# Antibody Fv design against a Clostridium cation transporter

Target, a Clostridium cation transporter or one domain of it (residues unprefixed): MNNEEKLELVLEGLNCAGCSAKIEDRVNKLEDVESASINFANKVLTIKFRNLNKKNIIMKDTRSIVNKLEPHVKVLERQKT

Starting Fv (heavy chain H: and light chain L:, each numbered sequentially): VH: QVQLQQSDAELVKPGASVKISCKASGYTITSYYMHWVKQKPEQGLEWIGYIDPSDGDTKYNEKFKGKATLTADKSSSTAYMQLNSLTSEDSAVYFCKMRKHKYWGQGTTLTVSS VL: DIVMTQSQKFMSTSLGNRVSVTCKASQNNYRSVAWFQQKPGQSPKTLIYSDNSRYSGVPDRFTGSGSGTDFTLTINNVQSEDLAEYFCQQEPPFALTFGGGTKLEIK

Structure prediction before any mutation:
Amino acid sequence: MNNEEKLELVLEGLNCAGCSAKIEDRVNKLEDVESASINFANKVLTIKFRNLNKKNIIMKDTRSIVNKLEPHVKVLERQKT
Amino acid sequence: QVQLQQSDAELVKPGASVKISCKASGYTITSYYMHWVKQKPEQGLEWIGYIDPSDGDTKYNEKFKGKATLTADKSSSTAYMQLNSLTSEDSAVYFCKMRKHKYWGQGTTLTVSS
Amino acid sequence: DIVMTQSQKFMSTSLGNRVSVTCKASQNNYRSVAWFQQKPGQSPKTLIYSDNSRYSGVPDRFTGSGSGTDFTLTINNVQSEDLAEYFCQQEPPFALTFGGGTKLEIK
């Protein structure tokens, strides 16, 4: 766990649980992603990965997946406190 | 435990078709792409294509369009590859491969002999 | 189209040595490299994915390194069971491209 990286994305406008499940499924299929899950209550997609150099590719591929499945959903990197 | 069990070796005549199966167990087949790979003796590995078993979406290496047809049956957790119009150049070991390149089937040997 | 080149078809080494298997991509598409081991008569086995992540159960003497177009699988402290062919692979979006392979012999 200590070498695992995490990316949290807010899926603004996501209002369909089936769509949430489909997005989660497709992001989990990305090669550089160890696991991905969506908390539907707060619309946060959490992506776990190991190689920090792949953060930008993971983000790009995730945006592409969301745009194709849910064109009106906005993908925003979650702000941390 | 995850297992990909492929169908038995095939001996066929030129011009025939064959359908190779890859049965998945130990995971949900719709969770990952299933890739197919060709290996001839003393030659490298060659990607044929993939299928997403969740919706049947496919993509093929241009070299194998028209040669290979990929399908999947979610209810039996089985992926299939059909090879058409067989020639001696199709004699090879064929692998299915899943889970982000981490797990391989045992291989299916196809021999096309006149 | 990306071509993955393994310029060394054969390599010889001795037990306990370090060996480096190289793989070069024809251009940088920012995609990950994986490394596979294939022993005679067996299916390939994953060693490394995402450039440098070891697959579960793979000894830590196997390491992946490199970026851009130049990638290396390093085997430290070579053991007799490391007699195999080694392939690199890159994943362009929704495709696979394999290197030609490097056969490691132990003298």

All structures and binding changes reported here were computed, not observed.

Step 1. H:Y33F/H:D52Y/L:R31N reduced predicted binding, and the starting design remained the incumbent. There, H:Y33 lay against K29, H:D52 in CDR-H2 formed salt bridges with R26 and K29, and L:R31 in CDR-L1 touched I57 and paired with D61. The variant could not be placed reliably, but removing charged partners from two target helices may have contributed.

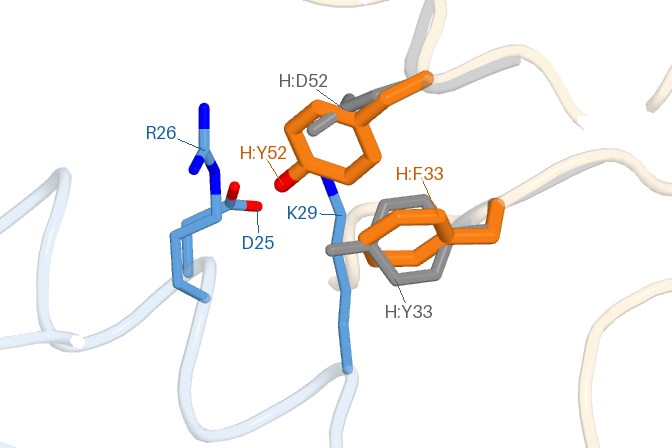
H:D52Y/H:Y33F overlaid on the earlier pose near target D25, R26 and K29, with old side chains gray, new ones orange and target residues blue. In every panel, a dashed line is a polar contact in that particular model; the description keeps to bonds found in a majority of the models.

Step 2. After H:M34L/H:K100P/L:R31Y, modelled binding was weaker, and the replacements were dropped. H:M34 had made no steady contact, whereas H:K100 in CDR-H3 had hydrogen-bonded to the backbone of N28 and V33. Proline cannot donate such bonds, and tyrosine lacks the charge of L:R31. With the pose uncertain, the cause remained open.

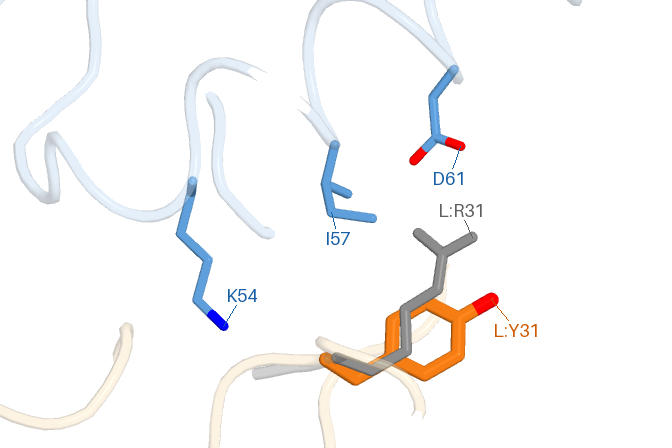
L:R31Y overlaid on the earlier pose near target K54, I57 and D61.

Step 3. Relative to the incumbent, H:T30K/H:K100Y/L:R31N/L:S32Q lowered computed binding and was discarded. All four original residues had made polar contacts, including hydrogen bonds from the H:T30 backbone to K29 and from L:S32 to D32. No dependable pose showed which survived.

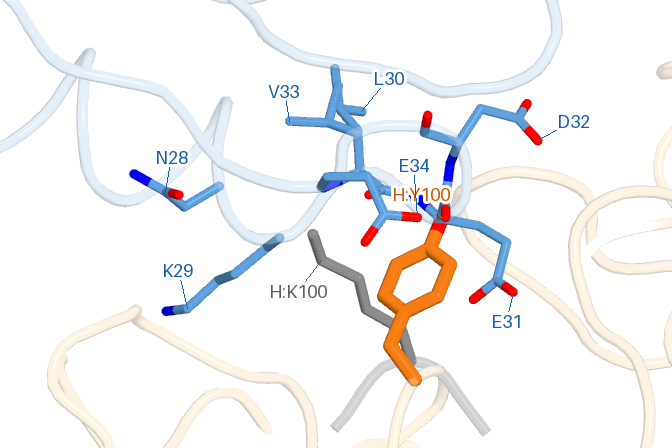
H:K100Y overlaid on the earlier pose beside target N28 through E34.

Step 4. H:K100L/L:S32N/L:E91P weakened predicted binding and was not kept. It removed a like-charge pairing between L:E91 in CDR-L3 and E31, but also replaced the hydrogen-bonding side chains of H:K100 and L:S32. The new contacts could not be established.

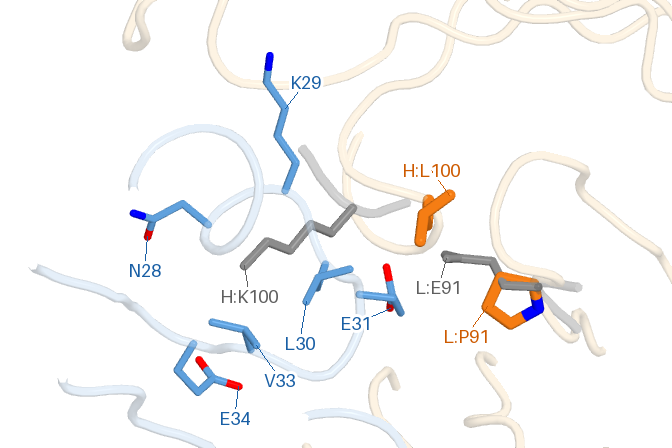
H:K100L/L:E91P overlaid on the earlier pose near target N28, E31 and V33.

Step 5. With H:Y33L/L:Y30G/L:P93L, modelled binding improved greatly, and the variant became the incumbent. H:L33 kept the contact with K29. L:Y30 had only grazed K54 and I57, whereas glycine made a backbone hydrogen bond to K54. L:L93 reached D61, S64 and I65, where proline had no steady contact, and L:F94 gained R26. H:D52 exchanged its K29 salt bridge for one with K22, while the H:T30–K29 and H:D55–R26 links lapsed. Added nonpolar coverage of the helices plausibly helped, though no replacement was isolated.

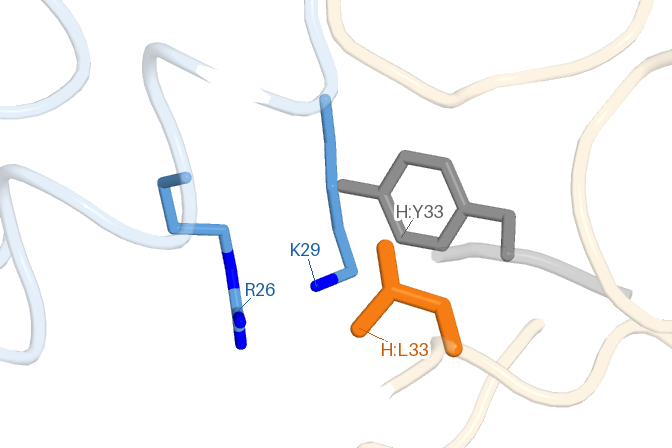
H:Y33L beside target R26 and K29.

Step 6. Compared with this incumbent, H:Y32M/H:K100Y/H:K102G/L:A95I improved computed binding and was carried forward. H:M32 brushed K29, as tyrosine had. H:K100, by then only lightly touching K29, L30 and E31, gave way to a tyrosine with no steady contact. H:102 and L:95 had none before or after, so the contacts did not explain the gain.

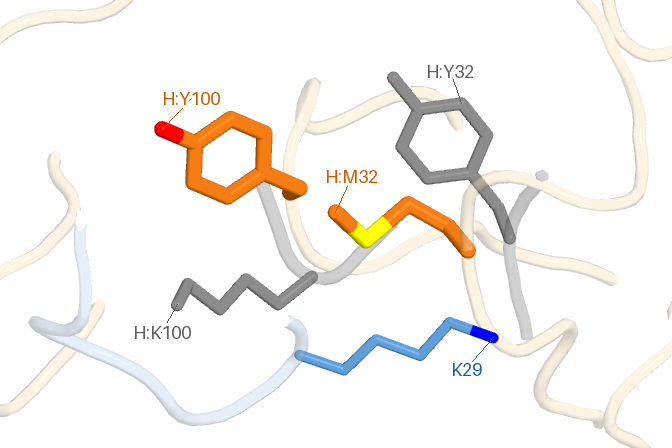
H:K100Y/H:Y32M near target K29, with the old binder overlaid on the new pose.

Step 7. H:L33Y/H:R99L/L:F94E sharply reduced predicted binding and was rejected. H:Y33 still met K29, but H:L99 rested against E31 in place of arginine's hydrogen bond to the K29 backbone. L:E94 gained a salt bridge with K68 while giving up phenylalanine's contacts with R26, K29, L30 and I65. The L:S32–D32 bond also disappeared. An ion pair was probably a poor substitute for a ring covering that partly hydrophobic patch.

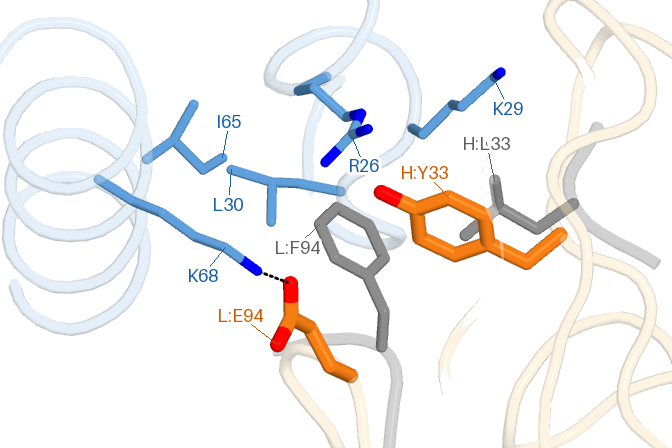
L:F94E/H:L33Y near target R26, K29, L30, I65 and K68.

Step 8. After H:S54Y/H:R99N/L:S32G, modelled binding was about the same, and the incumbent stood. H:N99 preserved the bond to the K29 backbone, H:Y54 newly reached D25, and H:Y100 settled against L30 and E31. These gains may have offset the loss of the L:S32 hydrogen bonds to D32 and K54, the H:D52–K22 salt bridge and the L:L93–I65 contact.

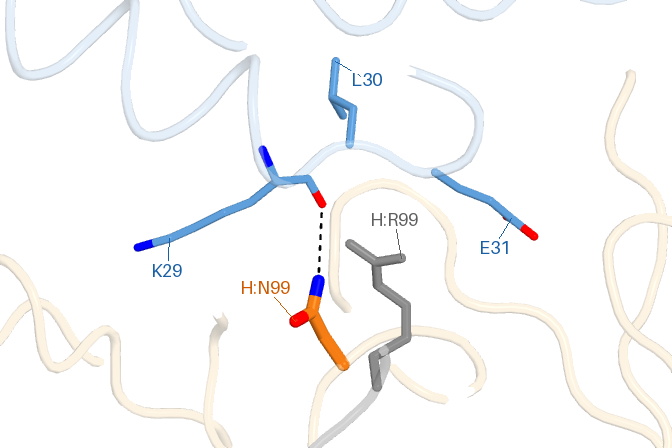
H:R99N beside target K29, L30 and E31.

Step 9. Against the incumbent, H:L33I/H:D52T/H:S54V/L:R31L greatly lowered computed binding and was dropped. H:L33 had contacted K29, while H:S54 had no steady partner. Threonine and leucine could not reproduce the salt bridges of H:D52 (then with K22, R26 and K29) and L:R31 (with D61). That loss may have mattered, but the variant's placement was unresolved.

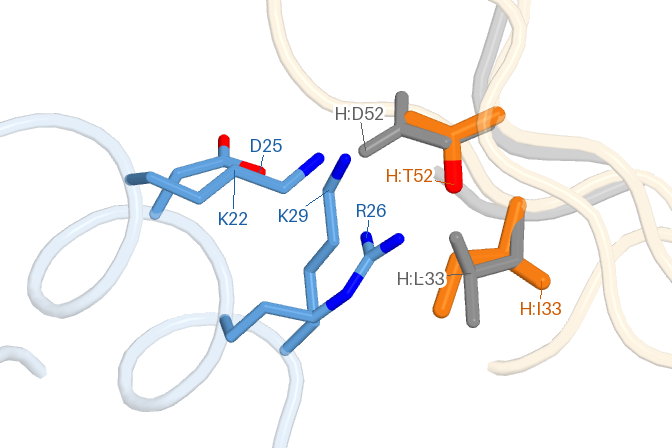
H:D52T/H:L33I overlaid on the earlier pose near target K22, D25, R26 and K29.

Step 10. H:T30Q/H:M32N/H:L33E/L:G30Y markedly weakened predicted binding and was discarded. H:E33 stayed against K29 and added salt bridges with it and R26. The other three positions touched the target lightly at most, before and after. The contacts did not account for the decline, although partly burying a carboxylate can cost more in lost hydration than ion pairing returns.

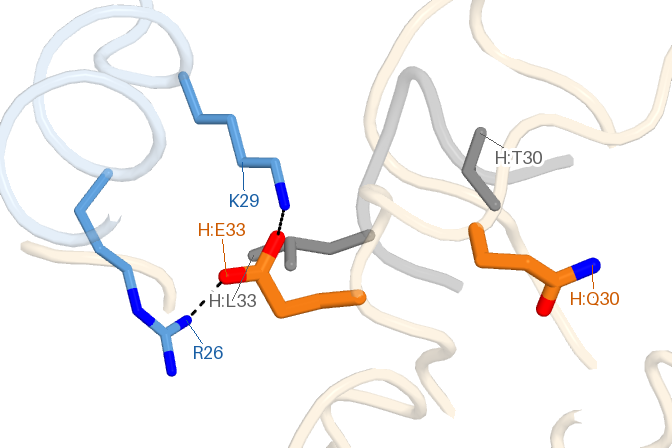
H:L33E/H:T30Q near target R26 and K29.

Step 11. Following H:D55G/L:R31Q/L:S32G, modelled binding fell steeply, and the incumbent was retained. The original side chains had supplied salt bridges to K22 and D61 and hydrogen bonds to D32 and K54. No trustworthy pose emerged. Because L:S32G had been tolerated in step 8, suspicion fell more on the lost charges or the combination.

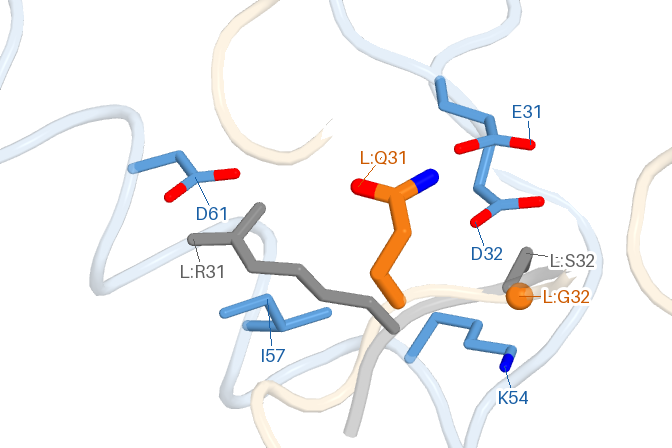
L:R31Q/L:S32G overlaid on the earlier pose near target E31, D32, K54, I57 and D61.

Step 12. Relative to the incumbent, H:L33Q/L:S32R/L:E91Y strongly reduced computed binding and was not adopted. H:Q33 lost K29 and merely skimmed R26. L:R32 paired with D32 but brought a positive charge close to K54, whereas serine had hydrogen-bonded to both. L:Y91 lay against E31 without glutamate's like charge. That relief was perhaps outweighed by the lost K29 contact and the new repulsion.

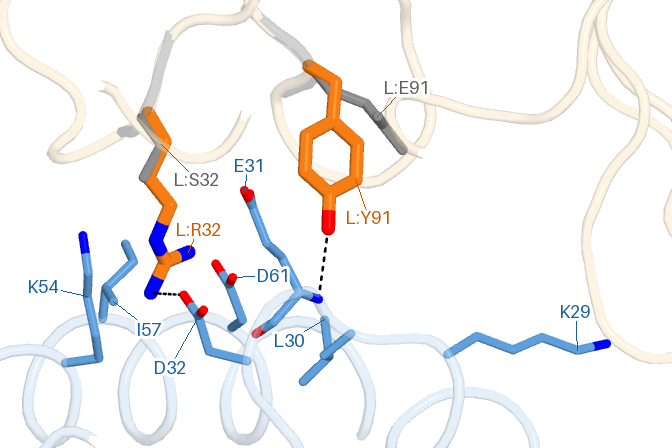
L:S32R/L:E91Y near target E31, D32 and K54, with the old binder overlaid on the new pose.

Step 13. H:R99G/H:Y100K/L:R31Y boosted predicted binding and became the incumbent. H:G99 gave up the bond to the K29 backbone, but the restored H:K100 bonded to the backbone of N28 and V33 and lay along L30 and E31. Its ammonium group suits backbone carbonyls, and the neighboring glycine may have helped it reach them. L:Y31 covered I57 and D61, replacing the D61 salt bridge with a hydrogen bond. Its presence in step 2 as well suggested that its effect depended on the surrounding residues.

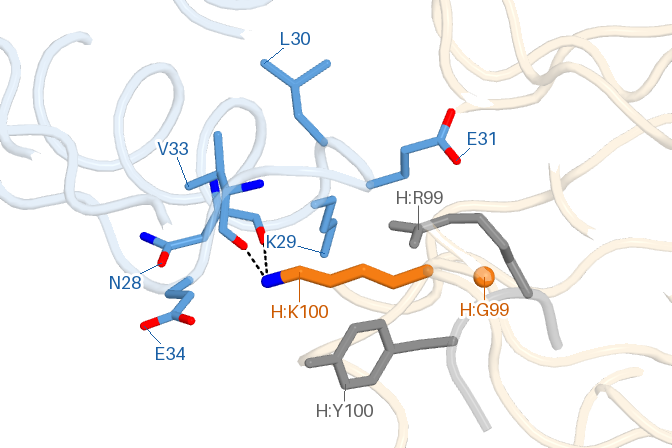
H:Y100K/H:R99G near target N28, K29, L30, E31 and V33.

Step 14. After H:L33F/L:E91D/L:L93P, modelled binding was much weaker, and the variant was rejected. H:F33 touched R26 as well as K29, and L:D91 kept the like-charge contact with E31. L:P93 retained D61 but lost I65, while the H:K100–L30 contact and L:S32–K54 bond also lapsed. Reduced hydrophobic contact was a possible cause.

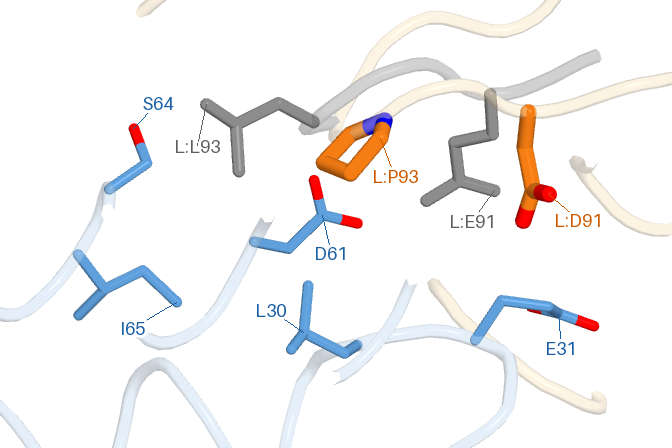
L:L93P/L:E91D near target L30, E31, D61, S64 and I65.

Step 15. Compared with the incumbent, H:L33R/H:S54V/L:D51G/L:F94S greatly lowered computed binding and was discarded. It put a positive charge at the position facing K29 and removed the L:F94 ring. It also eliminated the side chains behind the H:S54–D25 hydrogen bond and the L:D51–K54 salt bridge in CDR-L2. Any of these could have contributed, as the binding mode was undetermined.

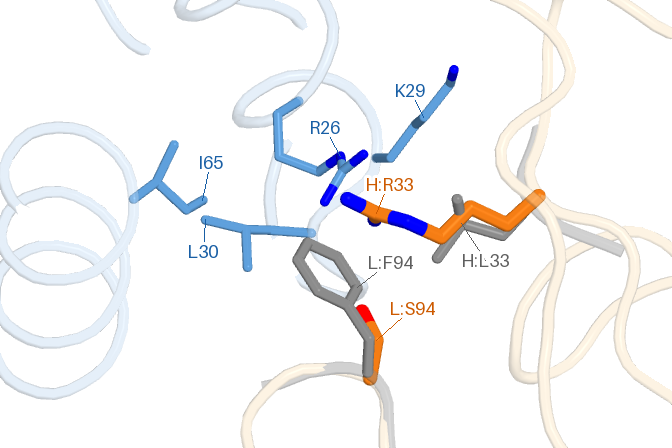
L:F94S/H:L33R overlaid on the earlier pose near target R26, K29, L30 and I65.

The best design came from step 13, with a confidently modelled interface and far better predicted binding than the start. It carried H:Y32M/H:Y33L/H:R99G/H:K102G and L:Y30G/L:R31Y/L:P93L/L:A95I.

Final sequence: VH: QVQLQQSDAELVKPGASVKISCKASGYTITSMLMHWVKQKPEQGLEWIGYIDPSDGDTKYNEKFKGKATLTADKSSSTAYMQLNSLTSEDSAVYFCKMGKHGYWGQGTTLTVSS VL: DIVMTQSQKFMSTSLGNRVSVTCKASQNNGYSVAWFQQKPGQSPKTLIYSDNSRYSGVPDRFTGSGSGTDFTLTINNVQSEDLAEYFCQQEPLFILTFGGGTKLEIK

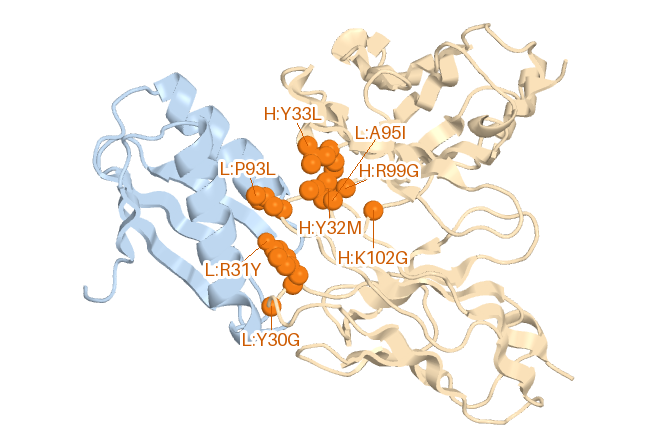
The final complex, with the target pale blue, the binder pale orange and side chains differing from the start as orange spheres.

The predictions favored nonpolar cover on the target's helices: leucine at H:33 against K29, leucine at L:93 against D61 and I65, and phenylalanine at L:94 across R26, K29, L30 and I65. Around this core, they favored aspartates at H:52, H:55 and H:57 facing K22, R26 and K29, and at L:51 facing K54. The final design held the target's 30–33 loop through H:K100, H:H101 and serines at L:32 and L:50, while tyrosine at L:31 both covered I57 and bonded to D61.

Because replacements always came in groups, these preferences remained inferences. The predictions argued against exchanging leucine at H:33, even for added salt bridges, and against proline at L:93, polar residues at L:94, arginine at L:32 beside K54, and removal of the aspartates facing the target's basic residues.